Client: How does a nanobody grip a surface where charged side chains sit among small hydrophobic patches, given the cost of taking water away from a charge? My target is ATP synthase subunit F from Thermoproteota.

Target sequence: MAARRVVVVADTYTVYAFRLLGVEGYSVNSPREAARVVESLIPREDVGLVLLSAEYFDEAREAVDRFRRARSDAVIARLPTVREPGRPMDVQRELLRALGMG

Starting nanobody: EVQLQASGGGLVQAGGSLRLSCAASRSIFSFSVAGWYRQAPGKQRELVASIASDGGTVYPDSVKGRFAISRDNAENTVYLQMNSLKPEDTAVYYCNTLLFNYKNFWGQGTQVTVSS

Backbone model:
Amino acid sequence: MAARRVVVVADTYTVYAFRLLGVEGYSVNSPREAARVVESLIPREDVGLVLLSAEYFDEAREAVDRFRRARSDAVIARLPTVREPGRPMDVQRELLRALGMG
Amino acid sequence: EVQLQASGGGLVQAGGSLRLSCAASRSIFSFSVAGWYRQAPGKQRELVASIASDGGTVYPDSVKGRFAISRDNAENTVYLQMNSLKPEDTAVYYCNTLLFNYKNFWGQGTQVTVSS
Repeated sequence: MAARRVVVVADTYTVYAFRLLGVEGYSVNSPREAARVVESLIPREDVGLVLLSAEYFDEAREAVDRFRRARSDAVIARLPTVREPGRPMDVQRELLRALGMG
Repeated sequence: EVQLQASGGGLVQAGGSLRLSCAASRSIFSFSVAGWYRQAPGKQRELVASIASDGGTVYPDSVKGRFAISRDNAENTVYLQMNSLKPEDTAVYYCNTLLFNYKNFWGQGTQVTVSS
């Protein structure tokens, strides 16, 4: 089966963590920037899953809705990341949770 | 329908510059998200730059500060200025436009080769 790619759209620290696992990521600093990245992923037919940081999801909702309408073959989902200074994030666990794997 | 013609590729030494052009058959870039994507042999096509209808731009970290996308609505053309080119920038470059009705159109590719 041809593998579909996962792309992360989040803050820089989260993106770098996912990149260590080989996951393509786009660092964003605002909901507007996140929305632009999400829209730019629509033509990427090799992308099957977009993980968008929860902090941007509601404010970028128009772009999320556009992605869903354009890409019924793909999923865009919240990345349920809680990150605080000094608290490590378990990237592998968060990726599996977002994919529904557990 | 919409036809996109990409041009400006070629062979350049590392550290050099190239400017790619993507001309549209219709006046569409004021109302679309235009983008440049690249595909190296054996790799998937990846976003290099995009410009939204409001003029906002997106770049991946690998090209930030080196590449600049711009739009000339009067000429129906989107450009990619590529500076400080590296061998890893070698790829076929494609332009794309995404319309509000969610249809998107690809141009044919233009080869960029960066020698060391």

Consultant: Each covered charge needs a partner or continued access to water. All structures and outcomes here come from computation, not measurement. Numbering runs sequentially along each chain, with no antibody scheme.

At the start, the binder's framework L47 and P60 lie against target Y26, while its Y37, N96, N104 and W106 gather around target P43. Its CDR2 meets the helix carrying target R36 and S40, and its CDR3 reaches target R66 and A70. Each round is compared with the reference, the best design so far.

Client: Is F100R, in CDR3, predicted to improve on the starting design?

Consultant: Yes, an improvement, and it becomes the reference. Neither side chain touches the target steadily, so the contacts do not explain the gain.

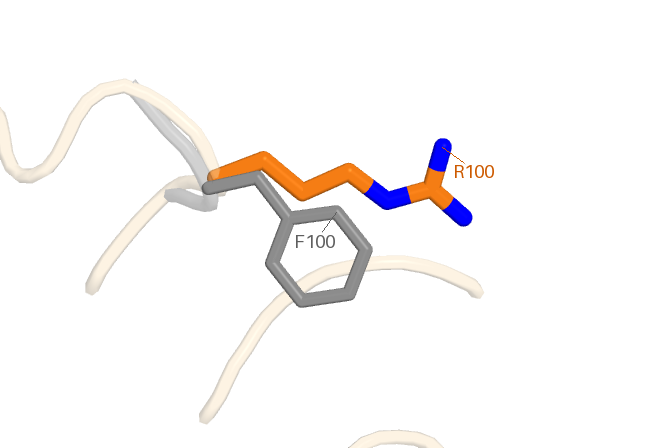
F100R, with no target residue near enough to draw; close-ups show the old side chain in gray, the new in orange and target residues in blue. The close-ups each come from a single predicted structure, whose polar contacts are dashed; some don't hold up in repeat predictions, and the text doesn't count them.

Client: Does S50N, in CDR2, make a stronger binder or a weaker one?

Consultant: A weaker one, by prediction. Serine hydrogen-bonds to target S40, whereas asparagine here only rests against it. The lost bond may be the cost.

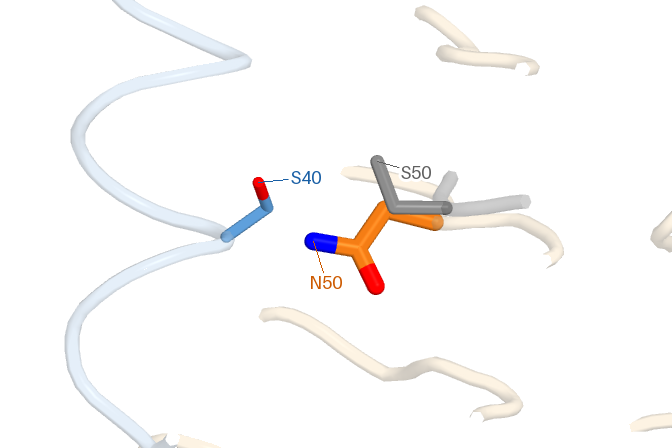
S50N beside target S40.

Client: Is predicted binding better after T57Y+Y102M+N104F?

Consultant: No, far worse. In the reference, binder T57 grazes target R36, Y102 lies along R66, R69 and A70 and hydrogen-bonds to R69, and N104 touches P43. The variant cannot be placed reliably, and no single substitution can be blamed.

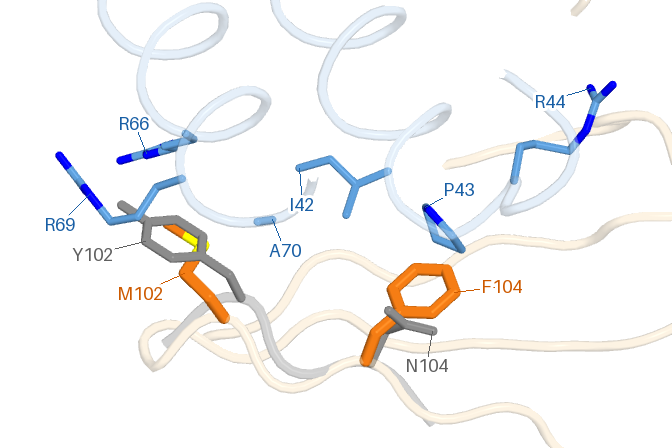
Y102M+N104F overlaid on the reference pose, near target P43, R66, R69 and A70.

Client: Would S32L+S50N+Y102G be expected to beat the reference?

Consultant: Yes, and all three carry forward. In CDR1, leucine reaches target E39 and R66, probably along their carbon stems, where serine had no steady contact. Binder N50 now hydrogen-bonds to both target S40 and the R36 backbone, so its behavior seems to depend on its surroundings. Glycine gives up the tyrosine's contacts and merely brushes A70, while binder V58 gains target E33. The credit belongs to the combination.

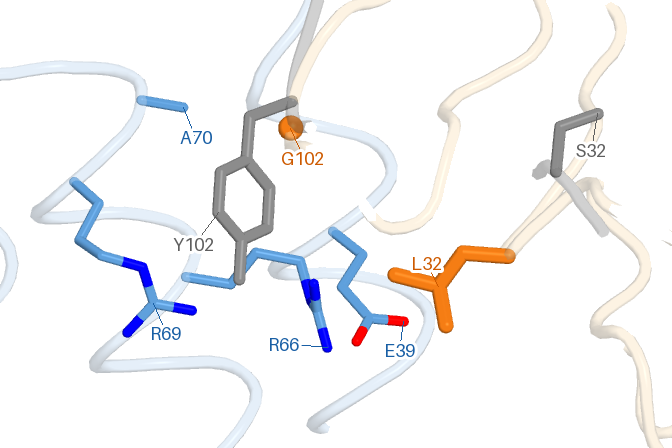
S32L+Y102G with target E39, R66, R69 and A70.

Client: Stronger or weaker with T57V, in CDR2?

Consultant: Much weaker, the model predicts. Both residues only skim target R36, so the contacts offer no explanation. Swapping a hydroxyl for a methyl might disturb the loop itself.

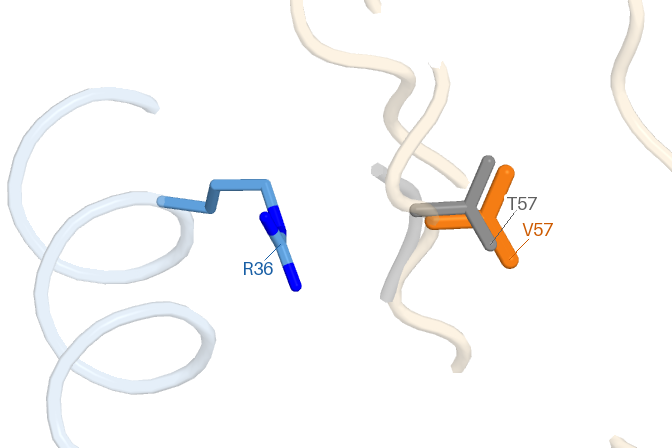
T57V near target R36.

Client: Is binding better after V33R, in CDR1, or not?

Consultant: It is predicted to be worse. Valine rests against target E39; arginine adds a salt bridge to it and touches R36. However, binder N50 loses its hydrogen bonds and binder A52 leaves target R36. The long side chain seems to gain its ion pair at its neighbors' expense.

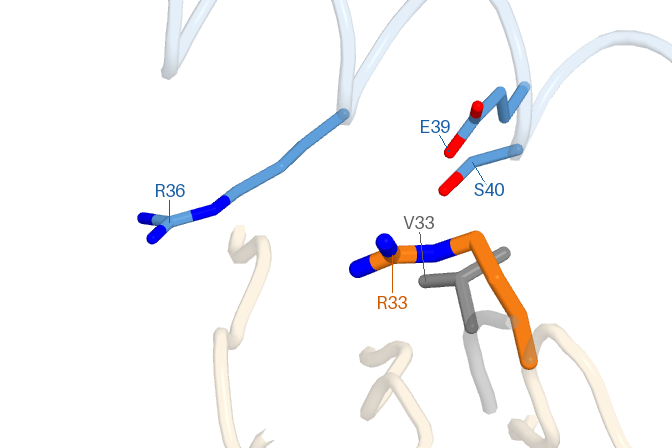
V33R with target R36, E39 and S40.

Client: Is G56D+N96L+R100Y a predicted improvement?

Consultant: No, a large step backward. In the reference, binder G56 lies at the edge of target R36, N96 meets P43, and the R100 backbone now hydrogen-bonds to R66. The variant has no trustworthy pose, which leaves the cause open.

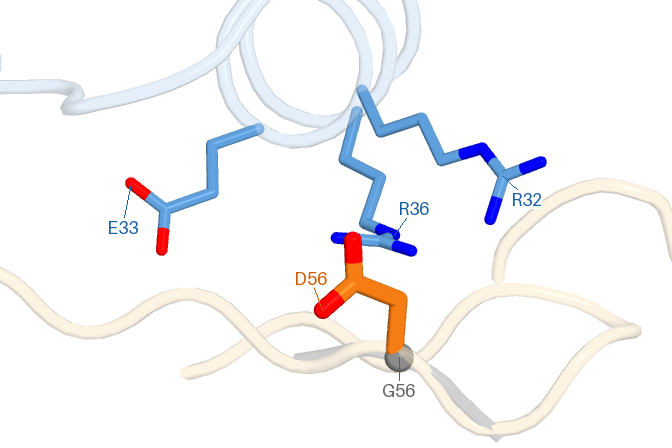
G56D overlaid on the reference pose, near target R32, E33 and R36.

Client: Which describes L32F, stronger or weaker?

Consultant: Weaker, as computed. Phenylalanine covers target E39 and R66 as leucine does, but binder N50 loses its bond to target S40. The rigid ring may shift the fit nearby.

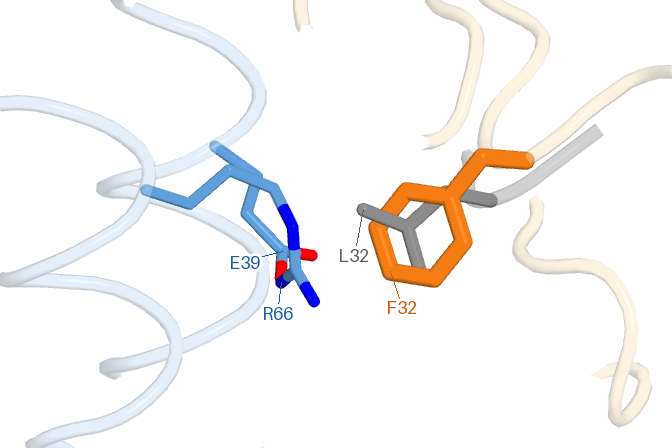
L32F against target E39 and R66.

Client: Does L32Y+G56R+G102L bring better binding?

Consultant: No, the prediction is far worse. The reference has leucine against target E39 and R66, and glycines just reaching R36 and A70. All three replacements are larger, so crowding is plausible, but the modelled complex is too uncertain to show it.

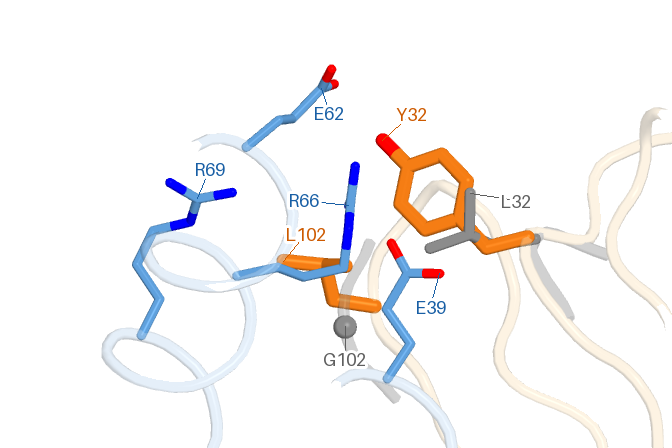
L32Y+G102L overlaid on the reference pose, with target E39, E62, R66 and R69.

Client: Does V33T+L98N+R100Y improve on the reference?

Consultant: No, it is a big predicted setback. Threonine keeps little of valine's contact with target E39. At CDR3 position 98, leucine lies against E39 and I42; asparagine bonds to the E39 backbone and touches I42 and P43. Tyrosine rests on R66 without the earlier backbone bond. Binder N50 also loses its hydrogen bonds, and binder Q44 leaves target R5. Making hydrophobic contacts polar may hurt, though nothing isolates that effect.

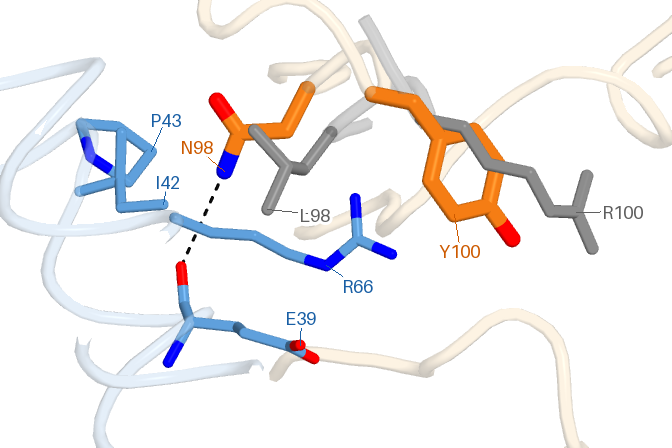
L98N+R100Y with target E39, I42, P43 and R66.

Client: Is N50L the stronger binder or the weaker?

Consultant: Far weaker in the prediction, with no dependable placement. Leucine is close to asparagine in size, but its side chain cannot hydrogen-bond to target S40 or the R36 backbone. That suggests the position needs a polar group.

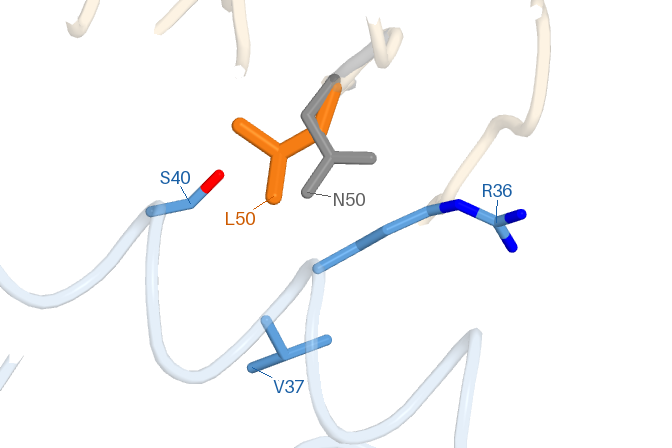
N50L overlaid on the reference pose, beside target R36, V37 and S40.

Client: Is binding better with G56A, in CDR2?

Consultant: No, it is computed to be far worse. Glycine grazes target R36, alanine grazes R32 as well, and binder V58 loses target E33. Such small contact changes hardly account for so large a drop.

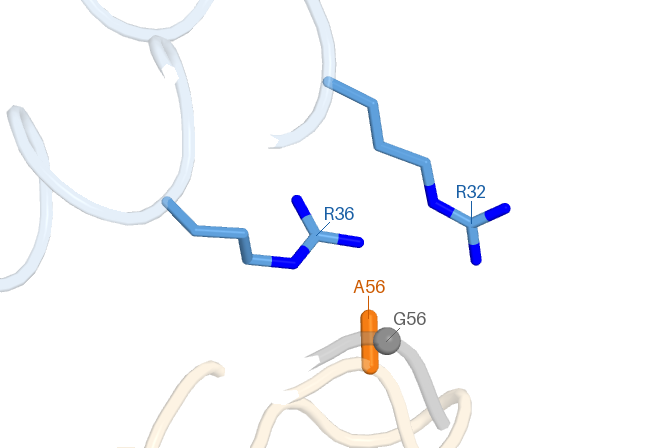
G56A near target R32 and R36.

Client: Is N50S expected to be an improvement?

Consultant: No, roughly equal, so N50 stays. Serine keeps the bond to target S40 but not the one to the R36 backbone. Binder Y37 gains target P43, while binder V58 loses target E33. Taken with the earlier rounds, this points to the S40 bond as the more important one.

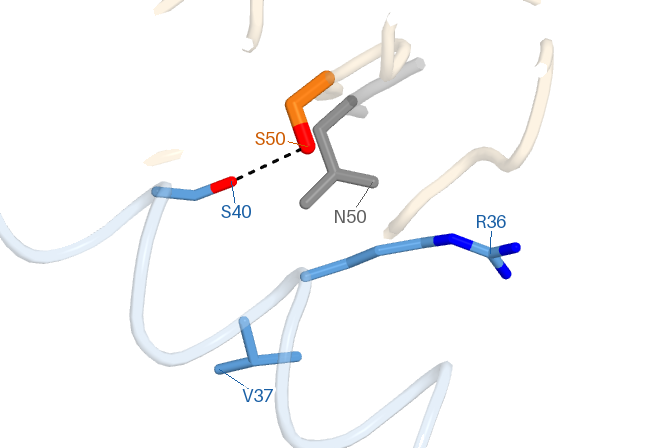
N50S with target R36, V37 and S40.

Client: Stronger or weaker after N96S, in CDR3?

Consultant: Predicted to be much weaker. Asparagine sits against target P43, and with serine the model finds no convincing arrangement. The shorter side chain may leave a gap or give the loop less support.

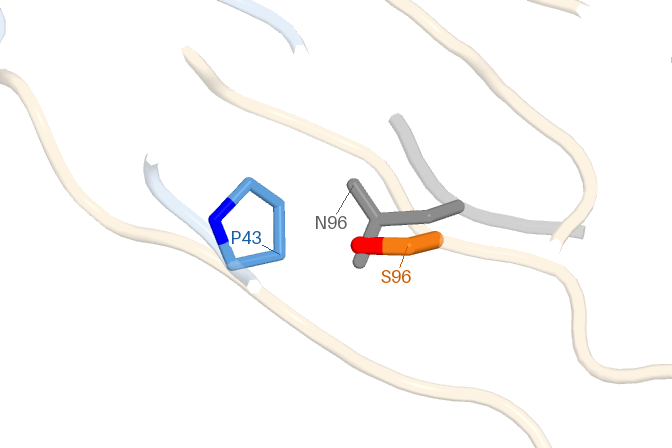
N96S beside target P43.

Client: Is binding better after G56T, or not?

Consultant: Better, the model says, and this is the new reference. Where glycine hardly reaches target R36, threonine fits against R32, E33 and R36, although binder V58 lets go of R36. Since alanine fares badly, added bulk alone is no explanation; a branched side chain with a hydroxyl may suit this charged patch.

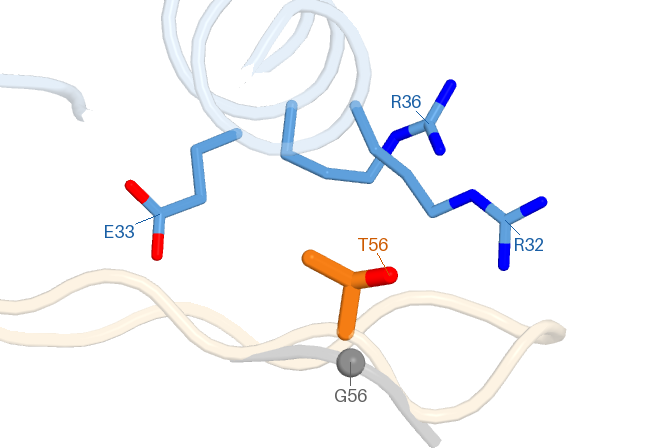
G56T against target R32, E33 and R36.

Client: Does D54Y, in CDR2, improve on that?

Consultant: No, it is a large predicted step back. Aspartate forms a salt bridge with target R36, which neutral tyrosine cannot replace. The variant's pose is unreliable, but the missing charge is a likely cause.

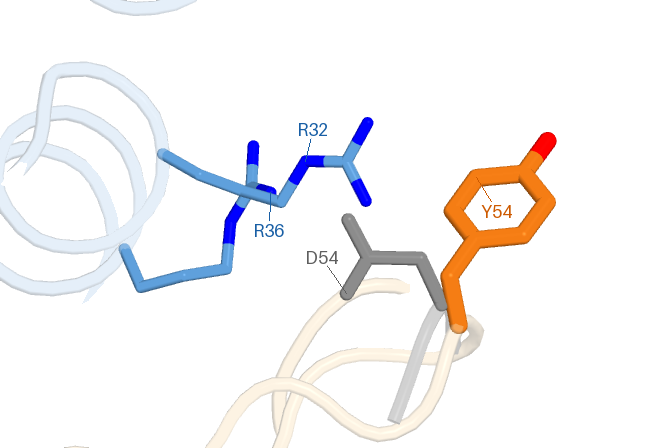
D54Y overlaid on the reference pose, near target R32 and R36.

Client: Which is L32I+D54E+V58F, stronger or weaker?

Consultant: Stronger by prediction, and all three enter the reference. Isoleucine keeps leucine's contacts with target E39 and R66. Glutamate, longer than aspartate, forms salt bridges with R32 as well as R36. In CDR2, phenylalanine extends valine's contact with E33 and V37 to Y26 and V28, a largely hydrophobic patch suited to a ring. Binder T56 loses target R32 and E33. The new contacts at 54 and 58 are plausible contributors, but neither is tested alone.

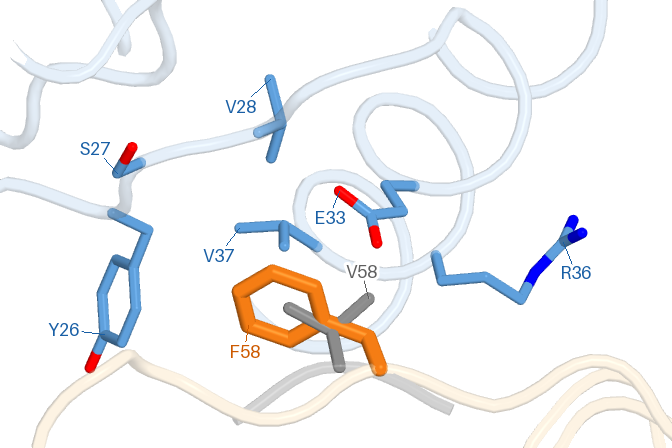
V58F with target Y26, V28, E33 and V37.

Client: Is binding any better with F58L+L98F+N104G?

Consultant: No, it is expected to be far worse. The substitutions remove the ring from the target's Y26 patch, enlarge the side chain at E39 and I42, and delete one that touches P43. Without a credible pose, their effects cannot be separated.

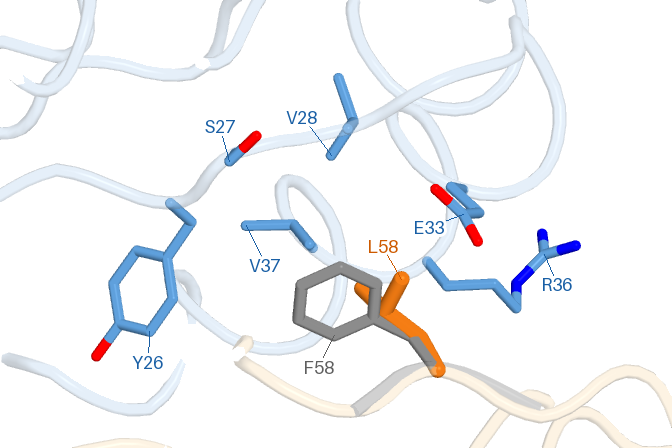
F58L overlaid on the reference pose, with target Y26, V28, E33 and V37.

Client: Is I32L+N50S+F58V predicted to improve on the reference?

Consultant: No, a step backward. Leucine still meets target E39 and R66, and serine bonds to S40 but not R36. Valine retains only V37 from the ring's patch. Binder L47 loses its backbone bond to target Y26, and binder E46 comes near the like-charged target E24, although binder D61 gains a salt bridge with target R19. Because N50S is about neutral earlier and the contacts at 32 persist, I suspect the lost ring.

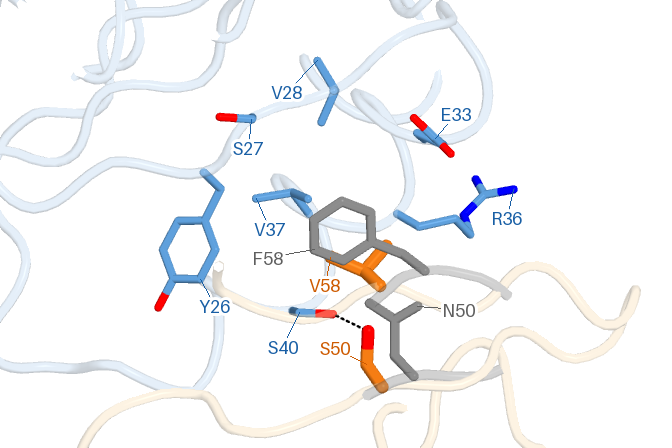
N50S+F58V with target Y26, V28, E33, V37 and S40.

Client: Which design comes out best overall?

Consultant: The one from round 17, carrying S32I+S50N+D54E+G56T+V58F+F100R+Y102G. It is predicted to bind far better than the start, with a confidently modelled interface.

Its sequence: EVQLQASGGGLVQAGGSLRLSCAASRSIFSFIVAGWYRQAPGKQRELVANIASEGTTFYPDSVKGRFAISRDNAENTVYLQMNSLKPEDTAVYYCNTLLRNGKNFWGQGTQVTVSS

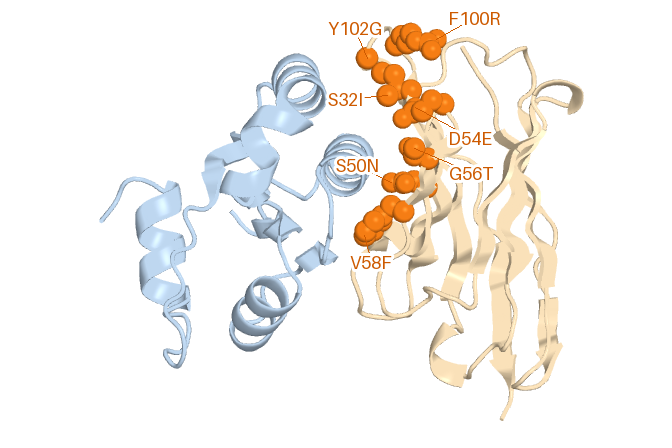
The whole final complex, with the target in pale blue, the binder in pale orange and side chains that differ from the start as orange spheres.

Client: What does this target want from a binder?

Consultant: The predictions favor a CDR2 matched to the helix from target R32 to S40. That means an acid at binder 54 facing the arginines, threonine at 56, which hydrogen-bonds to target R36 in the final design, and a small polar residue at 50 able to bond to target S40. Phenylalanine at 58 appears to suit target Y26, V28 and V37.

Around target E39, I42 and R66, they favor aliphatic side chains: isoleucine or leucine at binder 32, valine at 33 and leucine at 98. Binder N96 is worth keeping against target P43, alongside N104 and W106. Framework Y37, R45, L47 and P60 also hold the modelled interface, though none is varied here.

The predictions argue against a ring at binder 32, arginine at 33, leucine at 50, tyrosine at 54, alanine at 56, valine at 57 and serine at 96. Above all, they caution against gaining a contact at the cost of an existing hydrogen bond, or assuming that a residue with little target contact is free to change.